# Side-chain requirements of a minibinder against an EVE domain-containing protein

The target is an EVE domain-containing protein, possibly represented here by a single domain. Its binding site combines a helical face with neighbouring loops.

Target sequence: MAYWLMKSEPEAYSWEQLVKDGSTEWDGVRNNAARLHLKAMVPGDQALFYHSGDARAVVGIMEISRGPQADGADGQWVSVQVKPVAPLAKPVTLKEMKAEPRLAEMQMIRQSRLSVSPVTDAEWAVLTGLAKG

Starting minibinder, 64 residues in three helices: DYDQYGPDFQKHPEEFRRIIAYIIEATDRFAAENPGASEDEIDEFFLELEPEAMEWFRENIVAQ

Co-folded model of the target and the binder:
Amino acid sequence: MAYWLMKSEPEAYSWEQLVKDGSTEWDGVRNNAARLHLKAMVPGDQALFYHSGDARAVVGIMEISRGPQADGADGQWVSVQVKPVAPLAKPVTLKEMKAEPRLAEMQMIRQSRLSVSPVTDAEWAVLTGLAKG
Amino acid sequence: DYDQYGPDFQKHPEEFRRIIAYIIEATDRFAAENPGASEDEIDEFFLELEPEAMEWFRENIVAQ
């Protein structure tokens, strides 16, 4: 089982909308590095739902419910299916994440333009700990 | 077919991250060294490098 972080603008597709829908196809990813991360996902993996734009915070935990399949006509791009697991007890802002030395090497912080990036077990534990309080 | 490869990549998470970082860094260097290159040319560089880097990963990290 691996951990990920996946970005969505809340005006386009929010955590609250995912909870209402029960699941969604995480499609439309058109960055080559993000595509490689999607191709490495397996069902049961978990991901942080990050609200981008002005919100800039992790707000929930979701699960990969189906692994990668073709997104579009030619199979260049892939999508996965996700379902909500739980909201964070409190959101963890990008500012809080940048202030935390144990997250300094987190891929999302080092390469902030990636919409899909890995999270190590240690980073996951730190971030979910911050969400508690 | 995609499902078959995910677990192998996840068995070697640090090396997987390094390979992706390598591809990204090499692509950024190509773009910096070729300021006239189009987004399509930069993507083509990435797509030419990716299978070579992934084949190396599979043969030298996964297959061990």
């Amino acid at each position: 089982m691996a951990y990920w972080l996946m970005k969505s603008e809340p005006e386009a597709y929010s955590w609250e909308q995912l909870v209402k829908d029960g699941s969604t196809e995480w499609d439309g990813v058109r960055n080559n590095a993000a595509r490689l991360h999607l191709k490495a996902m397996v069902p049961g993996d978990q991901a942080l739902f990050y609200h981008s734009g002005d919100a800039r915070a992790v707000v929930g935990i979701m699960e990969i419910s189906r692994g990668p399949q073709a997104d579009g006509a030619d199979g260049q791009w892939v999508s996965v299916q996700v379902k909500p697991v739980a909201p964070l007890a409190k959101p963890v802002t990008l500012k809080e994440m940048k202030a935390e030395p144990r997250l300094a090497e987190m891929q999302m912080i080092r390469q902030s333009r990636l919409s899909v990036s890995p999270v190590t077990d240690a980073e996951w534990a730190v971030l979910t700990g911050l969400a508690k309080g | 077919d995609y499902d078959q490869y995910g677990p192998d990549f996840q068995k070697h998470p640090e090396e997987f991250r390094r390979i992706i970082a390598y591809i990204i860094e090499a692509t950024d260097r190509f773009a910096a060294e070729n300021p006239g290159a189009s987004e399509d040319e930069i993507d083509e560089f990435f797509l030419e490098l990716e299978p070579e880097a992934m084949e190396w990963f599979r043969e030298n990290i996964v297959a061990q």

The target's helical face presents N32, A33, R35, L36, H37, K39 and A40. Around it lie W4, on a strand, and loop residues including A2, V42, P68 to A70 and G75 to V78. Every structure and binding outcome here comes from prediction, and none from experiment. Each step alters the best design so far, called the template, and is compared with it.

## Step 1: Q10M/I23L/F46A

In binder helix 1, Q10 rests on target V42 and hydrogen-bonds to D45. I23 in helix 2 grazes target L36, and F46 in helix 3 covers N32, A33 and L36. The variant ranks far worse and is discarded. It has no reliable pose. Losing the aromatic cover is a plausible cause, but the changes cannot be separated.

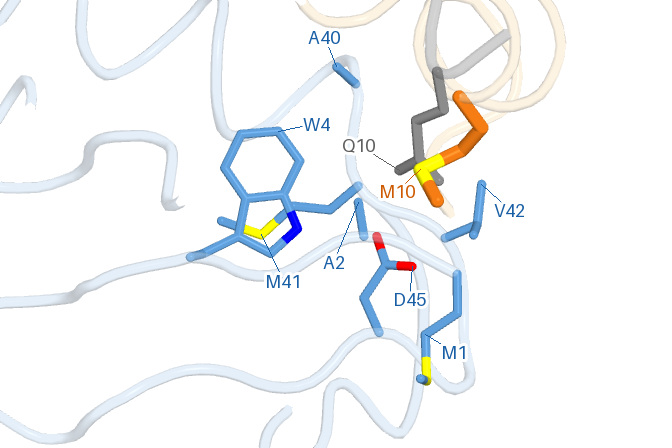
Q10M near target A40, V42 and D45, with the old side chain gray, the new one orange and target residues blue. These views use one predicted model apiece and draw its polar contacts as dashes; the description keeps to bonds found in a majority of the models.

## Step 2: F16D/I20L/I24V

Along binder helix 2, F16 contacts target H37 and A40, I20 contacts L36 and H37, and I24 contacts A33 and Q111. These changes are expected to reduce affinity greatly, so the template stands. The variant cannot be placed with confidence, perhaps partly because aspartate brings a charge where a nonpolar ring was packed.

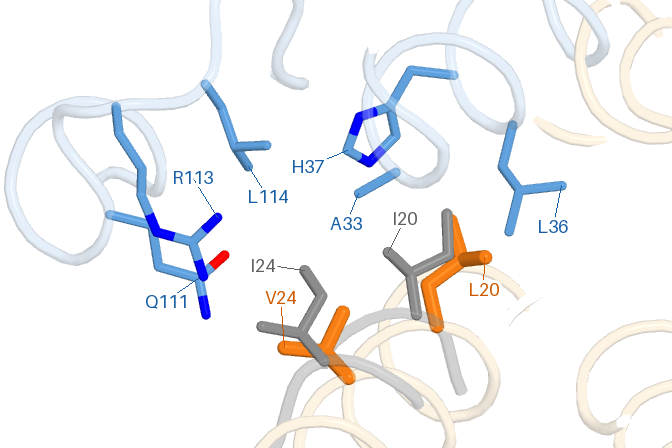
I20L and I24V beside target A33, L36, H37 and Q111.

## Step 3: F9N

Binder F9, in helix 1, lies against target A40. Asparagine ranks about the same and is not adopted. In a shifted pose, N9 hydrogen-bonds to the target's K39 backbone, while binder I24 takes over from I20 against H37. The polar contact may offset the lost packing.

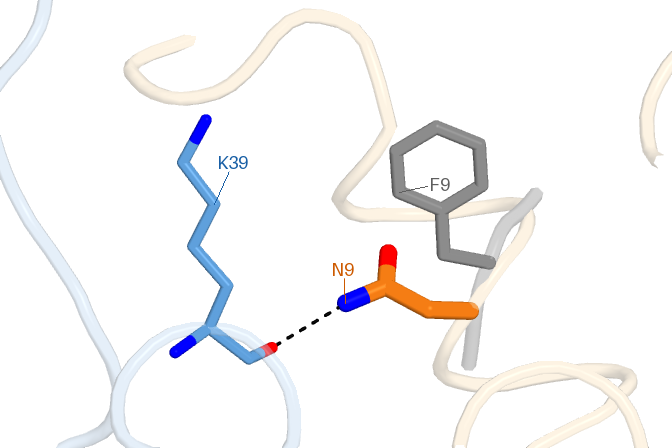
F9N beside target K39.

## Step 4: Y2F/G6K/I24V

Binder Y2, in helix 1, contacts target K39, P68 and V78 and hydrogen-bonds to the G75 backbone. G6 skims target K39 and A40, while I24 meets A33 and Q111. Predicted affinity is essentially unchanged, and the template is retained. The pose shifts, leaving F2 with only glancing contacts, K6 with nothing steady and V24 on target A33. These losses do not explain why the rank holds.

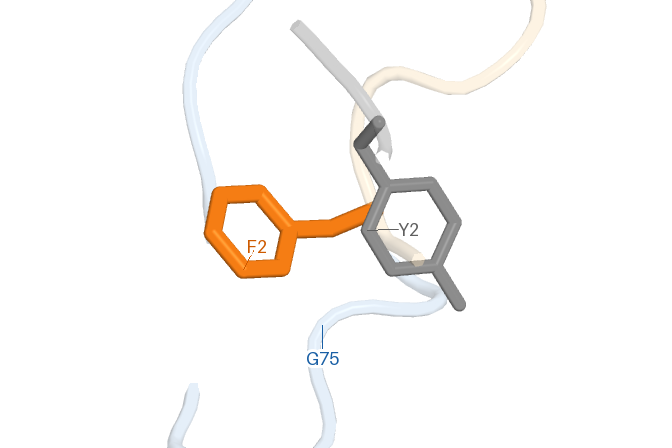
Y2F beside target G75.

## Step 5: G6P/Q10N/I20Y/F46R

The replaced binder residues span the site: G6 near target K39 and A40, Q10 on V42 and D45, I20 on L36 and H37, and F46 on N32, A33 and L36. This combination ranks far worse and is dropped. No dependable pose emerges. Tyrosine may crowd the target helix, and charged arginine may replace nonpolar packing poorly.

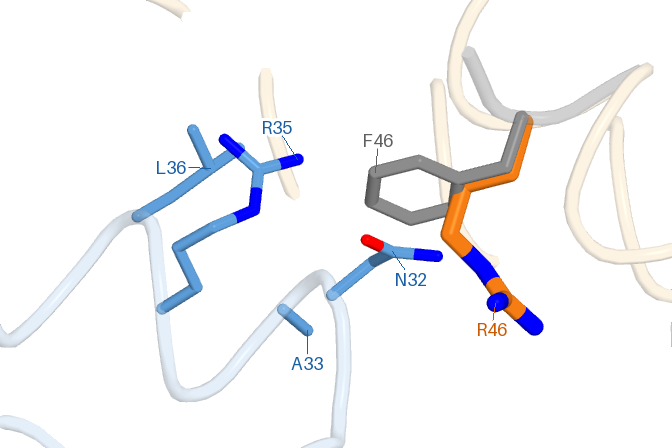
F46R facing target N32, A33, R35 and L36.

## Step 6: I20V

Binder I20 sits against target L36 and H37. Shortening it by one carbon is expected to enhance affinity, and V20 enters the template. Valine keeps L36 but releases H37. As the pose shifts, binder F16 gains target K39 and binder R17 gains A2 and W4, while F9 leaves A40. The smaller side chain probably lets helix 2 settle more favorably.

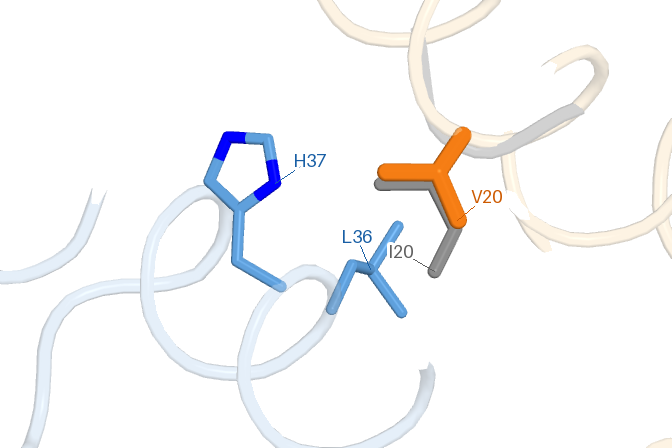
I20V beside target L36 and H37.

## Step 7: D3E/Q10R/L47Y

All three binder residues make only light contact: D3 with target K39 and V78, Q10 now with P68, and L47 with N32 and R35. The variant ranks worse and is set aside. E3 reaches target P68 and Y47 reaches R35, while R10 engages A40 and V42 and forms a salt bridge with D45. However, the pose moves and the contacts just gained by binder F16 and R17 disappear, which may outweigh the additions.

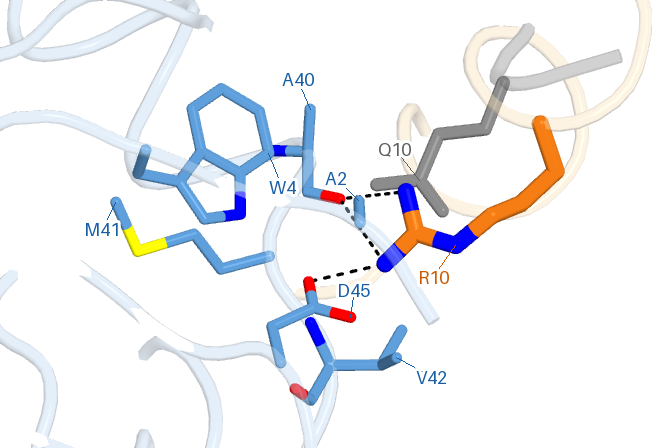
Q10R near target A40, V42 and D45.

## Step 8: I24V

Binder I24 now presses against target A33 and H37. Valine ranks better and is carried forward. It only brushes A33, H37 and Q107, and binder D28 loses a hydrogen bond to target Q111. The contacts alone do not explain the gain, though relief of crowding is possible.

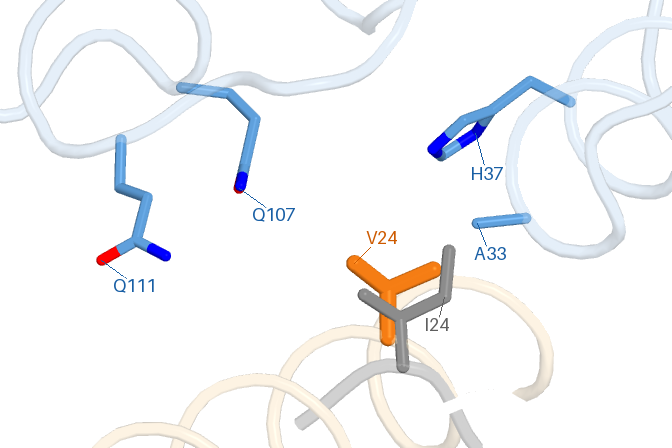
I24V among target A33, H37, Q107 and Q111.

## Step 9: R17F/I23A/V24K

In helix 2, binder R17 lies on target A2 and W4, I23 grazes L36, and V24 skims A33, H37 and Q107. A large reduction in affinity is expected, leaving the template as it is. Without a trustworthy pose the cause is uncertain, but a long, charged lysine may fit poorly where valine is preferred to isoleucine.

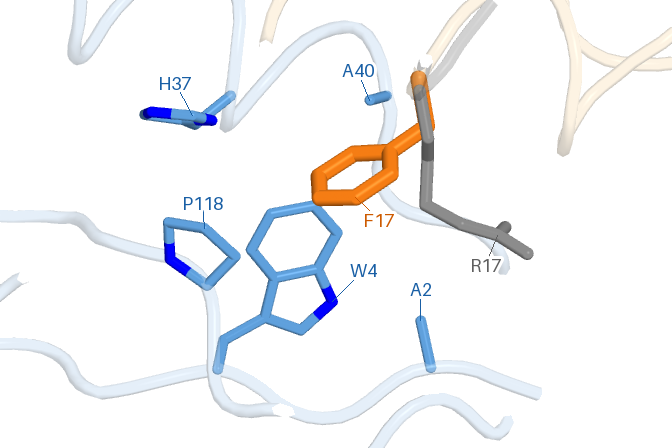
R17F near target A2, W4 and P118.

## Step 10: D1S/Y5E/F9N/E25D

Binder D1 lightly touches target K39, G75 and Q76, and Y5 rests on K39. F9 and E25 have no stable partners. The variant ranks better and becomes the template. S1 and E5 make no lasting contact, D25 grazes target R110, and N9 hydrogen-bonds to the K39 backbone. Binder Q10 gains target V42 and a hydrogen bond to the M41 backbone, and D28 recovers its bond to Q111. These polar contacts may help, but no single change can be credited, and F9N alone is neutral in step 3.

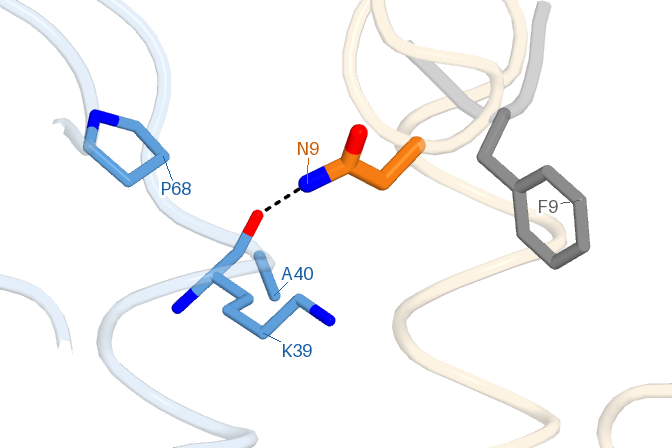
F9N near target K39, A40 and P68.

## Step 11: V20M

Binder V20 contacts target L36. Methionine is expected to reduce affinity sharply and is rejected. The complex loses any reliable pose, which suggests that a long side chain cannot fit this space, in keeping with the advantage of valine over isoleucine.

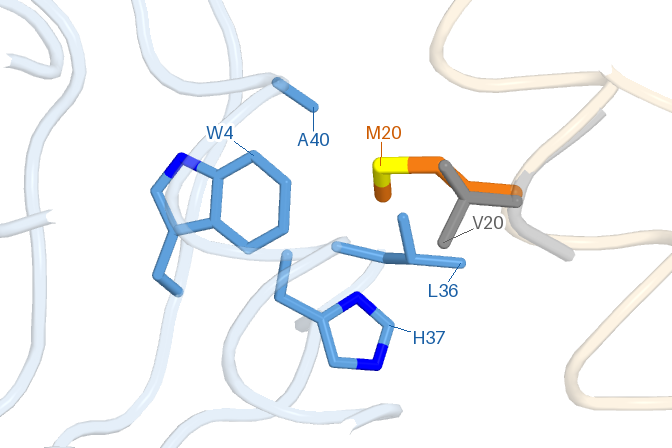
V20M among target W4, L36, H37 and A40.

## Step 12: G6L/P7S/P51A

Binder G6 and P7 in helix 1 and P51 in helix 3 lack steady target contacts. Together the changes are expected to enhance affinity, and all are kept. L6 packs against target K39, Q69 and V78, and binder Y2 gains K39, A70 and G75. Binder N9 and D43 lose hydrogen bonds, and M54 leaves target L36. Leucine plausibly fills unused space, although S7 and A51, still without partners, could contribute by making the helices more regular.

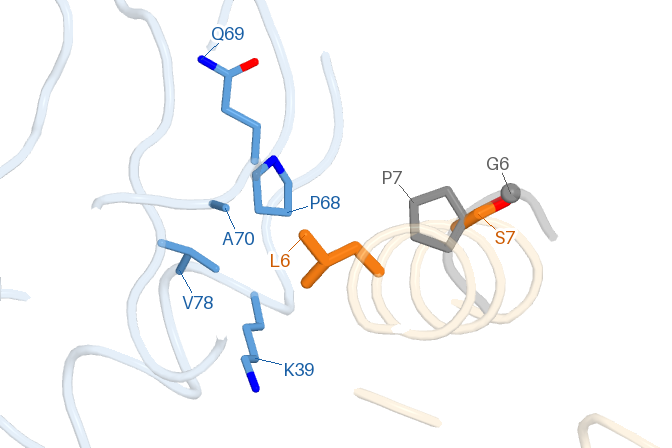
G6L and P7S near target K39, Q69 and V78.

## Step 13: I23M

Binder I23 now leans on target L36. Methionine ranks worse, so isoleucine stays. M23 still reaches L36, but binder E50 trades its L36 contact for a salt bridge with target K39, F46 loses A33, and Y2 loses K39. The longer, flexible chain may disturb neighbouring packing.

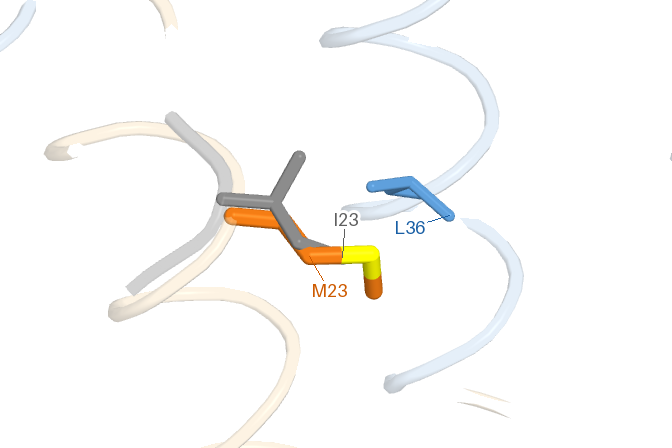
I23M beside target L36.

## Step 14: P13L/R17W/V20L

Binder P13 just reaches target V42, R17 contacts A2 and W4, and V20 contacts L36. The result ranks far worse and is not kept. No convincing pose is found. Enlarging position 20 is a likely contributor, though the bulky tryptophan may also interfere.

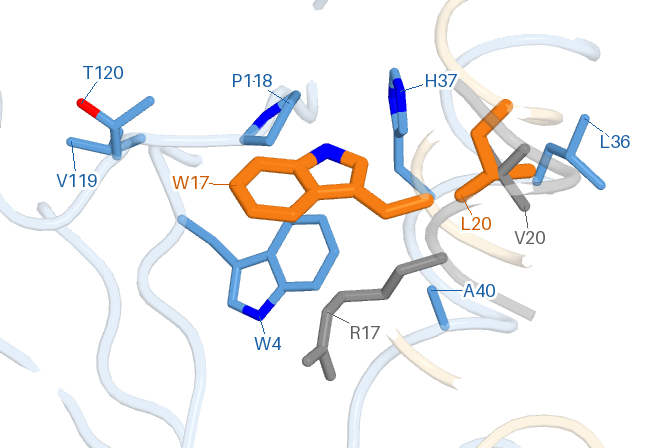
R17W and V20L near target W4, L36, H37 and P118.

## Step 15: Q10P/F16Y/E48R/E55R

Binder Q10 bonds to the target's M41 backbone and contacts V42 and P68, while F16 covers K39 and A40. E48 and E55, in helix 3, have no steady partners. Expected affinity falls steeply, and the template remains. In a shifted pose, P10 meets target A40, Y16 hydrogen-bonds to the L36 backbone, and binder Y2 loses K39, A70 and G75. Proline cannot supply glutamine's hydrogen bond and may distort helix 1.

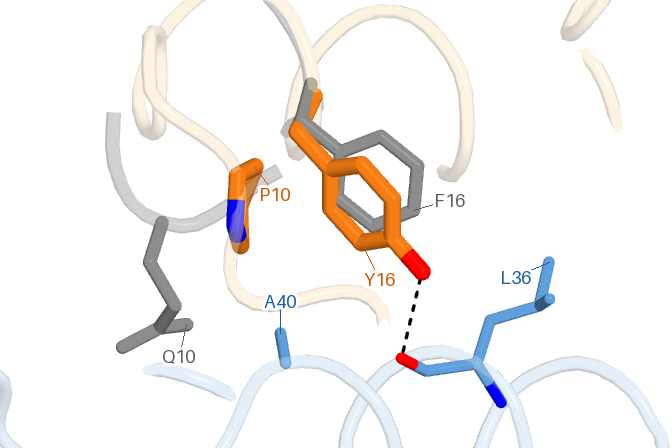
Q10P and F16Y beside target L36 and A40.

## Step 16: V20S/V24Y/D28N/F46V

Binder V20 and F46 share target L36, with F46 also covering N32 and A33. V24 skims target A33, H37 and Q107, and D28 skims Q107 and Q111. The variant ranks far worse and is discarded. Y24 and N28 both hydrogen-bond to target Q107, but S20 scarcely reaches L36 and V46 loses it. Peripheral hydrogen bonds apparently fail to replace central nonpolar packing.

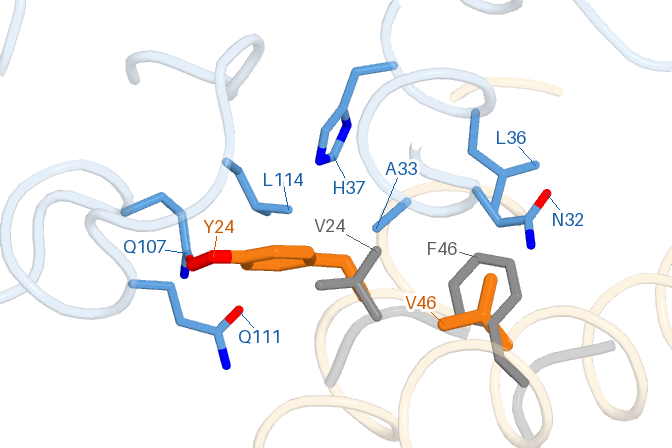
F46V and V24Y near target N32, A33, L36, H37 and Q107.

## Step 17: L6Y/Q10P/F16Y

Binder L6 contacts target K39, Q69 and V78; Q10 engages M41, V42 and P68; and F16 covers K39 and A40. The changes are expected to reduce affinity greatly, and none is retained. The pose shifts, with Y6 keeping only K39, P10 keeping only V42, and Y16 again bonding to the L36 backbone. Sharing Q10P/F16Y with step 15 casts suspicion on that pair without separating its members.

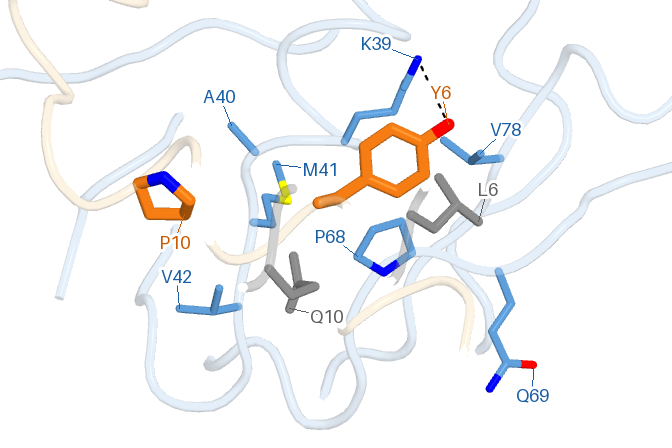
L6Y and Q10P near target K39, V42, Q69 and V78.

## Step 18: F46Y

Binder F46 lies across target N32, A33 and L36. With an added hydroxyl the design ranks worse, so phenylalanine stays. Y46 keeps the same partners, and binder D43 and E50 gain polar contacts, while Y2 loses target K39. The contacts give no clear explanation, though partly burying the hydroxyl may be costly.

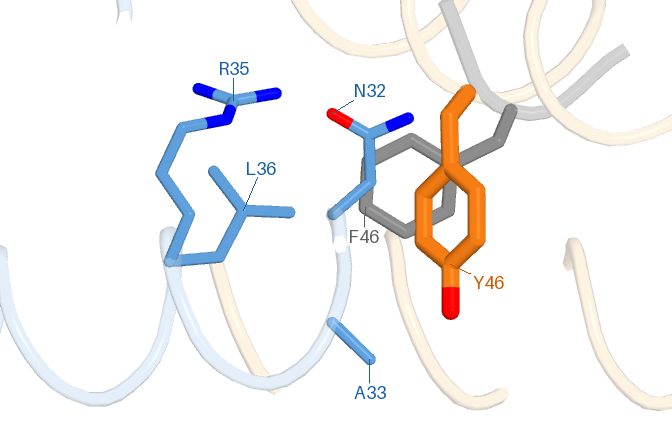
F46Y facing target N32, A33, R35 and L36.

## The resulting design

The best design is the template from step 12, which ranks far better than the start and carries D1S/Y5E/G6L/P7S/F9N/I20V/I24V/E25D/P51A.

Final sequence: SYDQELSDNQKHPEEFRRIVAYIVDATDRFAAENPGASEDEIDEFFLELEAEAMEWFRENIVAQ

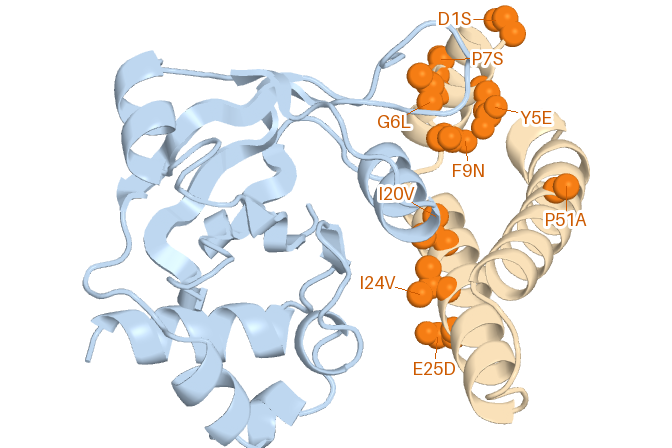
The final complex, with the target pale blue, the binder pale orange and side chains that differ from the start as orange spheres.

## What the target wants from a binder

The predictions favor closely fitted nonpolar packing around target L36, supplied by binder V20, I23 and F46, with E50 alongside forming a salt bridge to target R35. Single changes support valine over isoleucine at binder positions 20 and 24, isoleucine over methionine at 23, and phenylalanine over tyrosine at 46.

A second patch surrounds target K39 and the nearby loops. Here the final model uses aromatic binder Y2 and F16, aliphatic L6, and a salt bridge from E5 to K39. Binder Q10 hydrogen-bonds to the target's M41 backbone, and R17 lies against target A2 and W4. These preferences are less certain, because those positions change only in combination.

Above all, the predictions argue against a long or bulky side chain at binder position 20. They also disfavor combinations that remove the ring at 46, put an aromatic residue at 17, or pair proline at 10 with tyrosine at 16. Additional hydrogen bonds and salt bridges are not expected to enhance affinity when they come at the expense of the central packing.